User: Which surface does this minibinder cover on its target, RNA polymerase III subunit RPC8 from Oomycota?

Target: MFVLTRISDVIPVAPELFDADYTQVLIEEIDRKYANKVIADVGLCITLYDFVSIGDAFVHPSDGTSHSQVEFRLVVFRPFVGEVLKGRIVSCTEEHIRVSMDFVQDIIIPSYALQTPSYFDTAERLWVWKYSEGQEKFYMDLHEEIRFRVTNINFTRVTKTAKGIQATTTEATDKAEKEVSAGDMRQSLARRRSSSVDLSDNDPTPSAIHILGTIDEDGLGLSSWWTS

Starting binder: HKSGKVKITIEEVVFENMTFEEAMQLRDILKRIYKFIFKYLLKDEFDPEDIDKEDYEEFREAVKEYEEMFGGDPGEFLDAFIKRR

Model: It covers mainly strands, along with neighboring helices and loops. A binder strand pairs with the target's backbone at R6 and S8, while the binder's first helix lies across target F2, I46, Y49 and I27. All structures and outcomes here are computed predictions, so experiments could show otherwise.

User: Call the best design so far the baseline. True or false: F81V strengthens binding.

Model: False; predicted binding is essentially unchanged. F81, in the binder's third helix, rests against target D50. The smaller valine hardly reaches it and the pose shifts, suggesting that this contact contributes little. F81 stays.

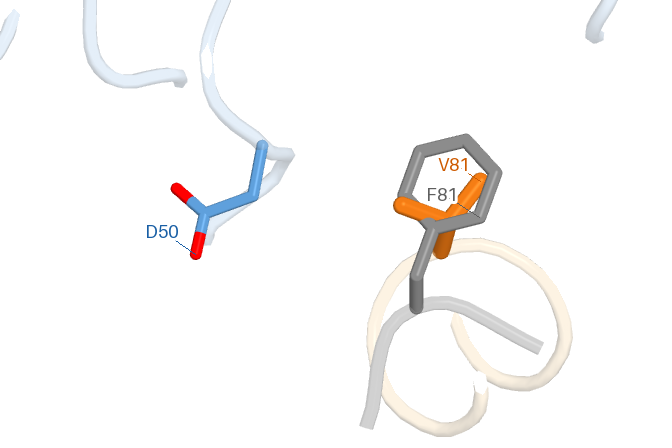
F81V near target D50, with the old binder overlaid on the new pose, the old side chain gray, the new one orange and target residues blue. Throughout, dashed lines are the polar contacts of just the one model drawn; some don't hold up in repeat predictions, and the text doesn't count them.

User: Does the L26N mutant gain or lose affinity?

Model: It loses predicted affinity and is set aside. L26, in the binder's first helix, only grazes target V75, yet the mutant has no reliable pose. A polar amide may be a poor fit for these hydrophobic surroundings.

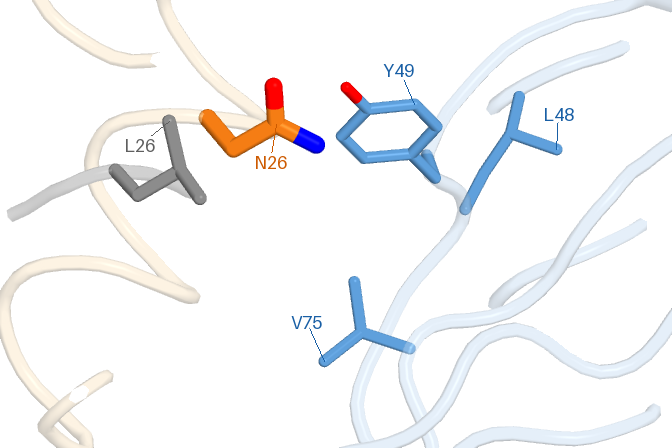
L26N with target L48, Y49 and V75.

User: Does H1S improve complementarity at the interface?

Model: No, modelled binding is about the same, so H1 stays. This binder loop residue lies against target M185, whereas serine finds no lasting partner and the pose moves.

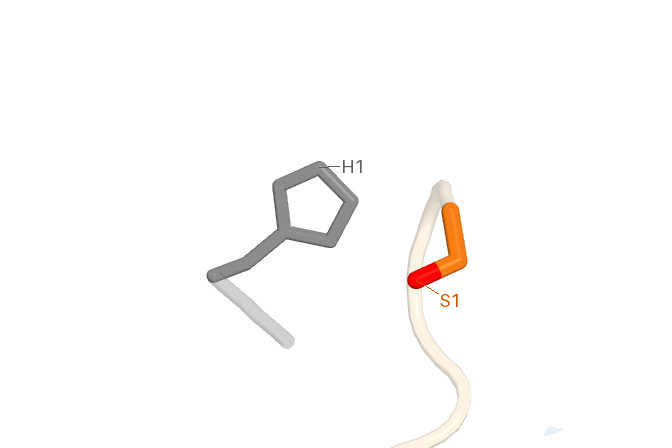
H1S, with the old binder overlaid on the new pose and no target residue close enough to draw.

User: How do T9E and Y34H together compare with the baseline?

Model: This mutant probably outperforms it, and both changes carry forward. Binder strand position 9 keeps its backbone hydrogen bond with target R6. In the first helix, histidine preserves tyrosine's hydrogen bond to the target Y49 backbone but sits against L48 instead of I27. Binder E11 gains a salt bridge with target R73, and binder R27 gains a hydrogen bond to target N36 and contact with I46. The smaller ring may let the helix settle better, but neither change can be credited alone.

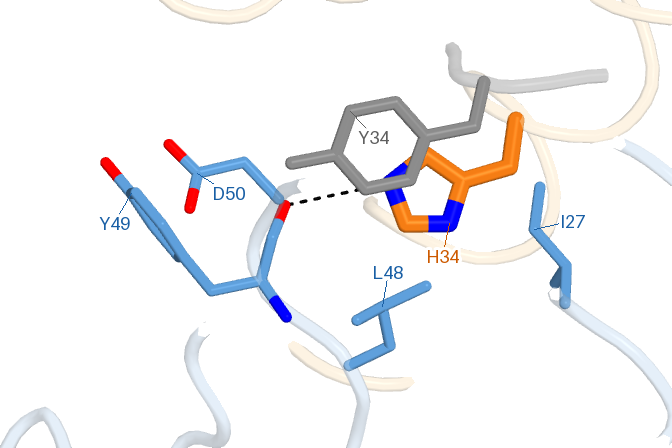
Y34H with target I27, L48, Y49 and D50.

User: What effect does F38V have on affinity?

Model: Predicted affinity increases, making this the baseline. In the binder's first helix, phenylalanine meets target D21 and Q24, while valine meets T23 and Q24. A compact side chain may suit this polar patch better than a bulky ring, even though binder F20 loses contact with target V104.

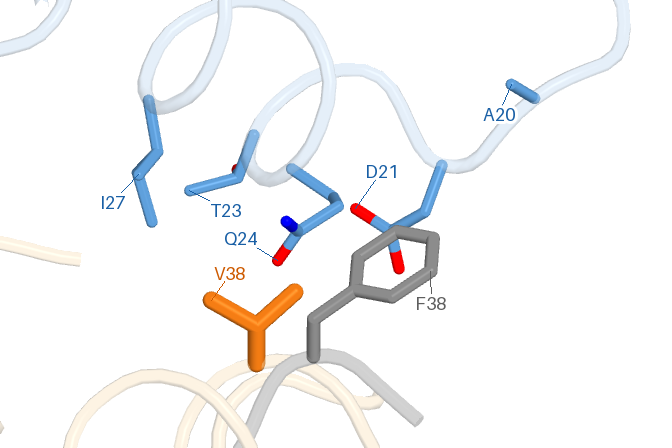
F38V with target A20, D21, T23, Q24 and I27.

User: True or false: K5F strengthens binding.

Model: False; computed binding holds level, and K5 stays. This binder loop lysine skims target S8. Phenylalanine, in a shifted pose, merely brushes S8 and D9, so its ring probably buries little surface.

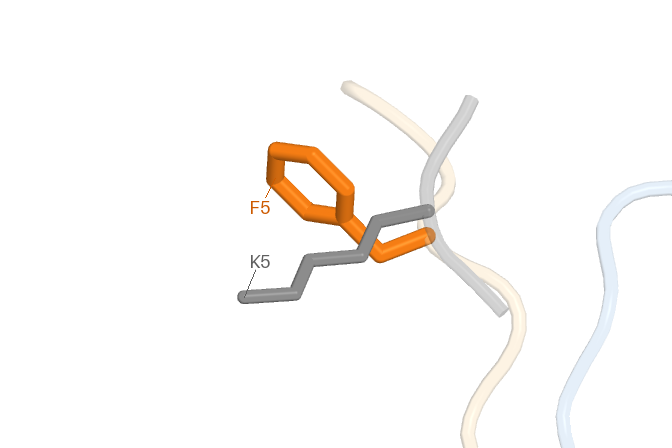
K5F, with no target residue near enough to show.

User: Does H1S gain or lose affinity on this baseline?

Model: Neither; predicted affinity is conserved, and the change is dropped. Here the binder's first residue has no persistent target contact as either histidine or serine.

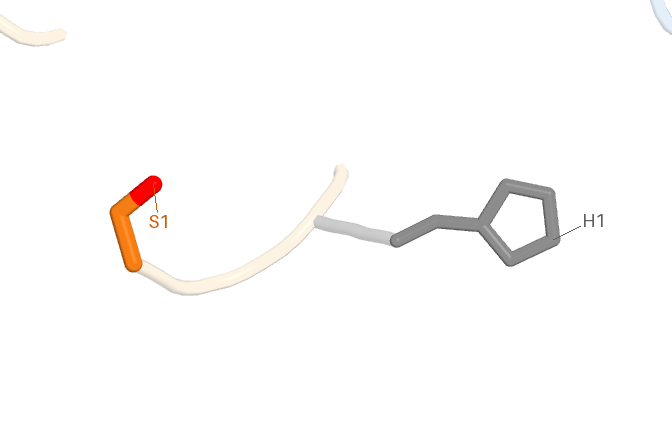
H1S, with the old binder superimposed on the new pose and no target residue in range.

User: Does V14I improve the fit?

Model: No, expected binding is unchanged, so V14 remains. Either side chain in this binder loop leans on target M1. The pose shifts and binder V38 reaches target D21, without evident benefit.

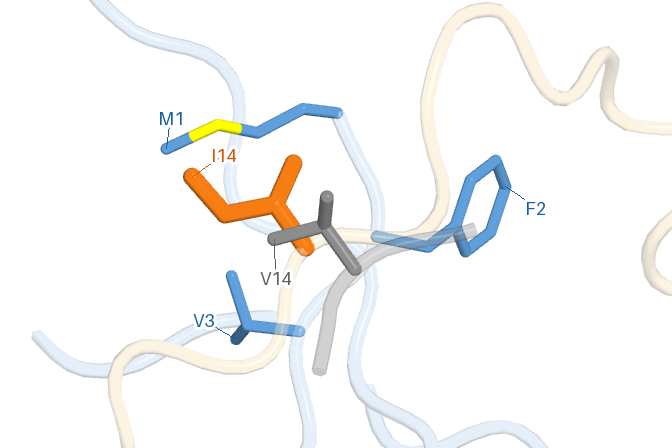
V14I with target M1, F2 and V3.

User: Evaluate E58D with G75E against the baseline.

Model: The pair probably matches it and is not kept. These positions, in the binder's second and third helices, make no consistent target contact before or after. As the pose moves, binder V38 gains target D21 and binder F20 loses target D102.

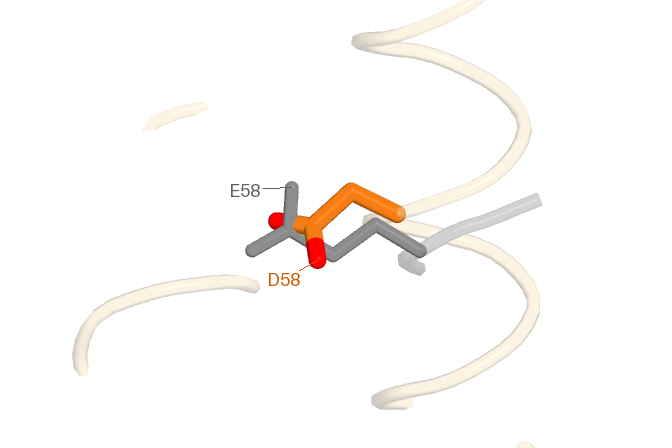
E58D, with no target residue close enough to draw.

User: How do L42V and F81M together affect affinity?

Model: No discernible effect is predicted, so the baseline stands. Shortening L42 in the binder's first helix removes its contact with target T23, while methionine at binder position 81 keeps target D50 and adds F51 in a shifted pose. Loss and gain may cancel.

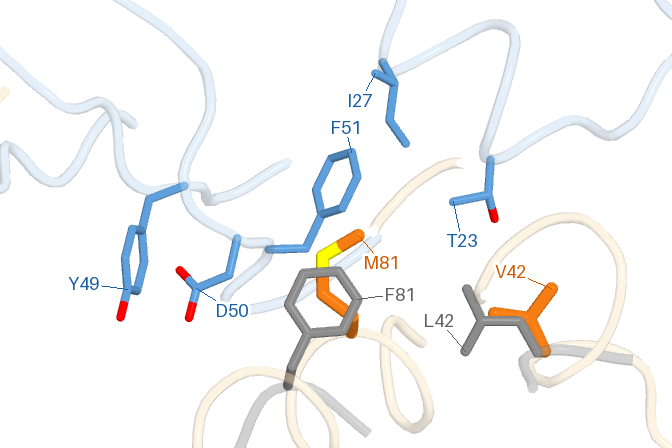
F81M and L42V with target T23, I27, Y49, D50 and F51.

User: True or false: L26N strengthens binding on the current baseline.

Model: False; predicted binding gets far weaker, so leucine stays. Binder L26 now sits against target V75, and asparagine holds no stable contact. As before, a polar side chain seems ill suited here, perhaps disturbing both the hydrophobic interface and the helix supporting it.

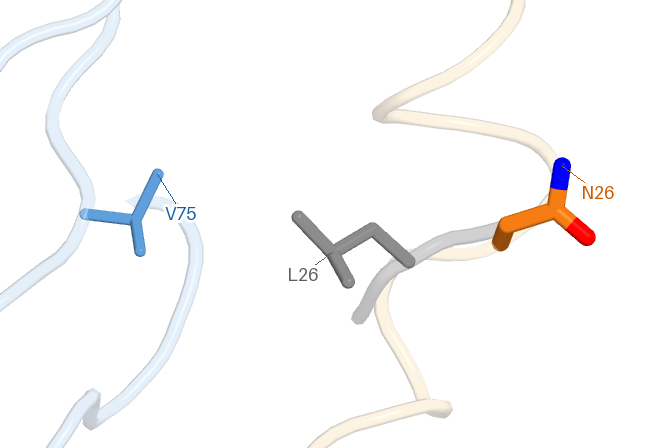
L26N with target V75.

User: Does V6L gain or lose affinity?

Model: Neither; modelled affinity is conserved, and V6 remains. Both side chains in this binder loop touch target D9, a charged partner that probably offers little to a larger hydrophobe. Binder F20 regains target V104 without clear benefit.

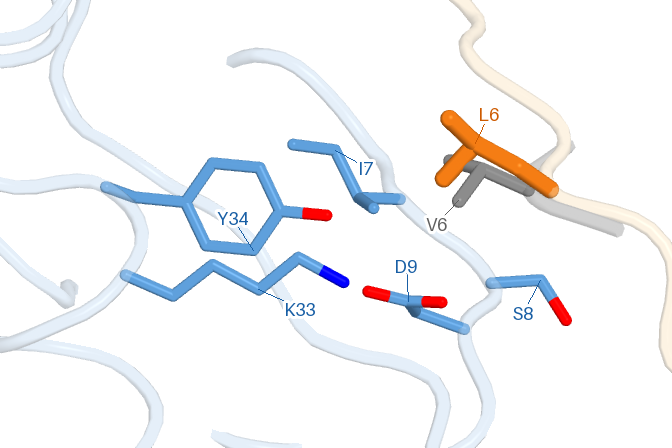
V6L with target I7, S8, D9, K33 and Y34.

User: Do K7P and F20M together improve complementarity?

Model: No, predicted binding is unchanged, and neither is kept. Proline, which lacks an amide hydrogen, loses the binder strand's backbone hydrogen bond with target S8. In the first helix, methionine retains target F2, M101 and D102, trading F103 for F77. The pose shifts and binder R27 hydrogen-bonds to the target I46 backbone, so opposing effects could be hidden.

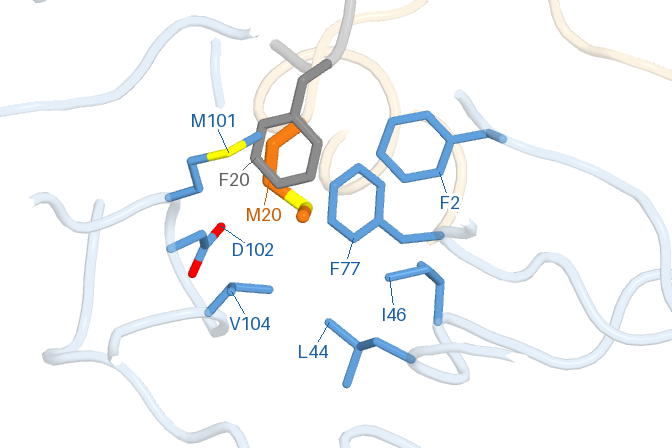
F20M with target F2, L44, I46, F77, M101, D102 and V104.

User: How does R27A compare with the baseline?

Model: It probably matches it, so R27 stays. From the binder's first helix, arginine spans target I46 and T47, while alanine reaches only T47. The pose moves, binder I10 leaves target V42, and binder E11 loses its salt bridge with target R73. The contacts do not explain why these losses are tolerated.

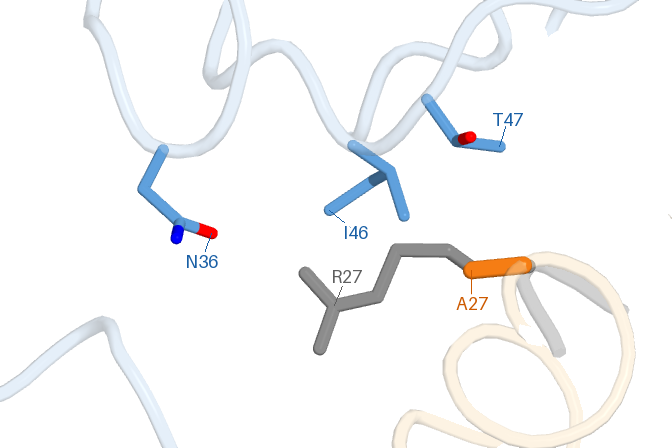
R27A with target N36, I46 and T47.

User: Evaluate the effect of R27T on affinity.

Model: Computed affinity shows no discernible difference, and the baseline holds. Threonine also keeps only target T47, and binder I10 and M24 lose target V42 and I46, respectively. Together with alanine, this suggests that arginine's length and charge are dispensable.

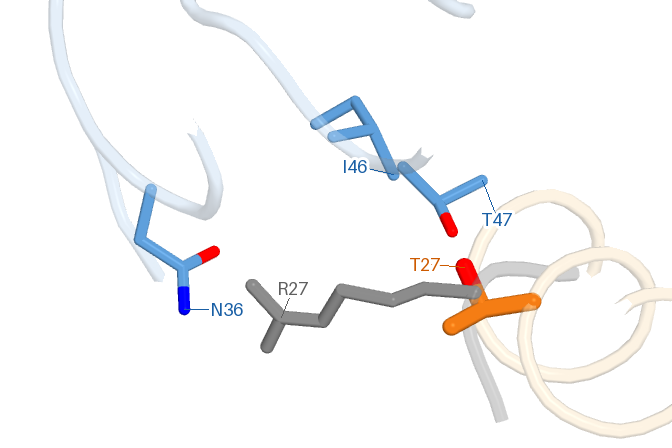
R27T with target N36, I46 and T47.

User: True or false: R84A strengthens binding.

Model: True, predicted binding improves, and this becomes the baseline. R84, in the binder's third helix, contacts target F51 and V52 but places positive charge near target R73. Alanine keeps both contacts, adds target S53 and forms a backbone hydrogen bond with I54. In the shifted pose, binder A80 meets target D50, and binder F81 meets target T23 and I27. Removing bulk and repulsion plausibly lets the helix seat closer.

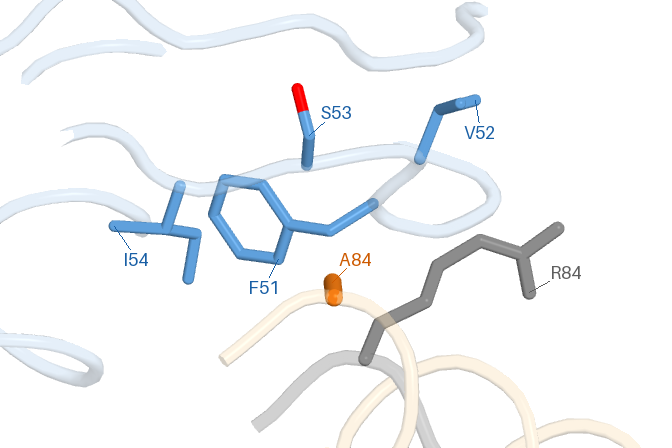
R84A with target F51, V52, S53 and I54, the old binder overlaid on the new pose.

User: Does A80S gain or lose affinity?

Model: It loses predicted affinity, so alanine stays. A80, in the binder's third helix, nestles against target D50. Serine instead hydrogen-bonds to the target F51 backbone, and the pose shifts. That bond may not repay the cost of stripping water from the hydroxyl.

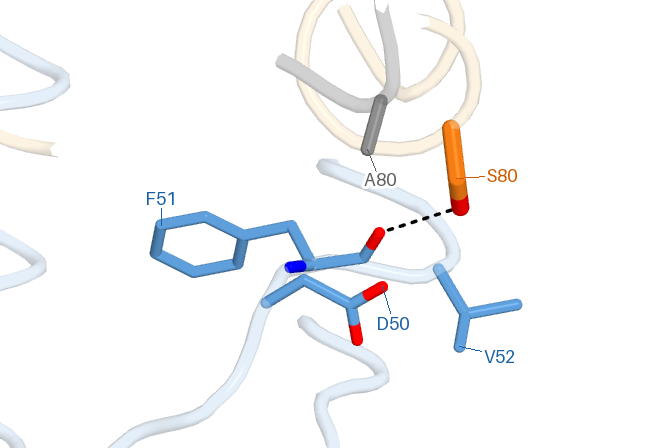
A80S with target D50, F51 and V52.

User: Which design is best overall?

Model: The mutant carrying T9E, Y34H, F38V and R84A, which is predicted to bind far better than the start, with a confidently modelled interface.

Final binder: HKSGKVKIEIEEVVFENMTFEEAMQLRDILKRIHKFIVKYLLKDEFDPEDIDKEDYEEFREAVKEYEEMFGGDPGEFLDAFIKAR

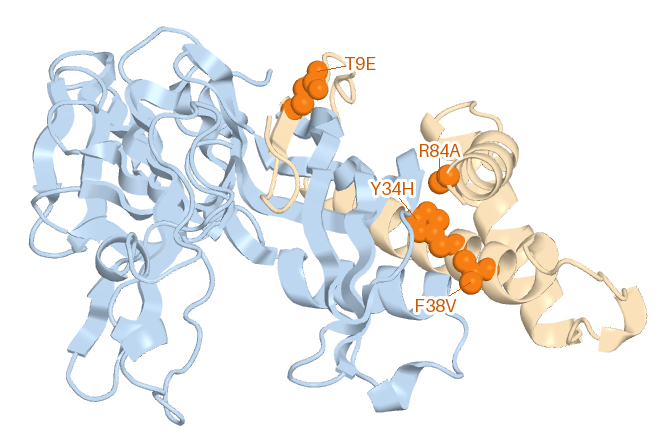
The final complex, with the target pale blue, the binder pale orange and side chains differing from the start as orange spheres.

User: What does this target want from a binder?

Model: The predictions favor backbone pairing with target F2, L4, R6 and S8, beside a hydrophobic core. Binder I8, I10, F15, F20, M24 and L30 supply much of that packing, though only F20 is varied here. Binder E11 and K31 add salt bridges, the former to target R6 and R73, the latter to D31.

They also favor hydrophobic leucine at binder position 26, compact valine at 38, and alanines at 80 and 84 against the target strand from D50 to I54. Binder E9 and H34 are supported only as a pair. They argue against polar asparagine at 26, serine at 80, a bulky ring at 38, and a long, positively charged side chain at 84 near target R73.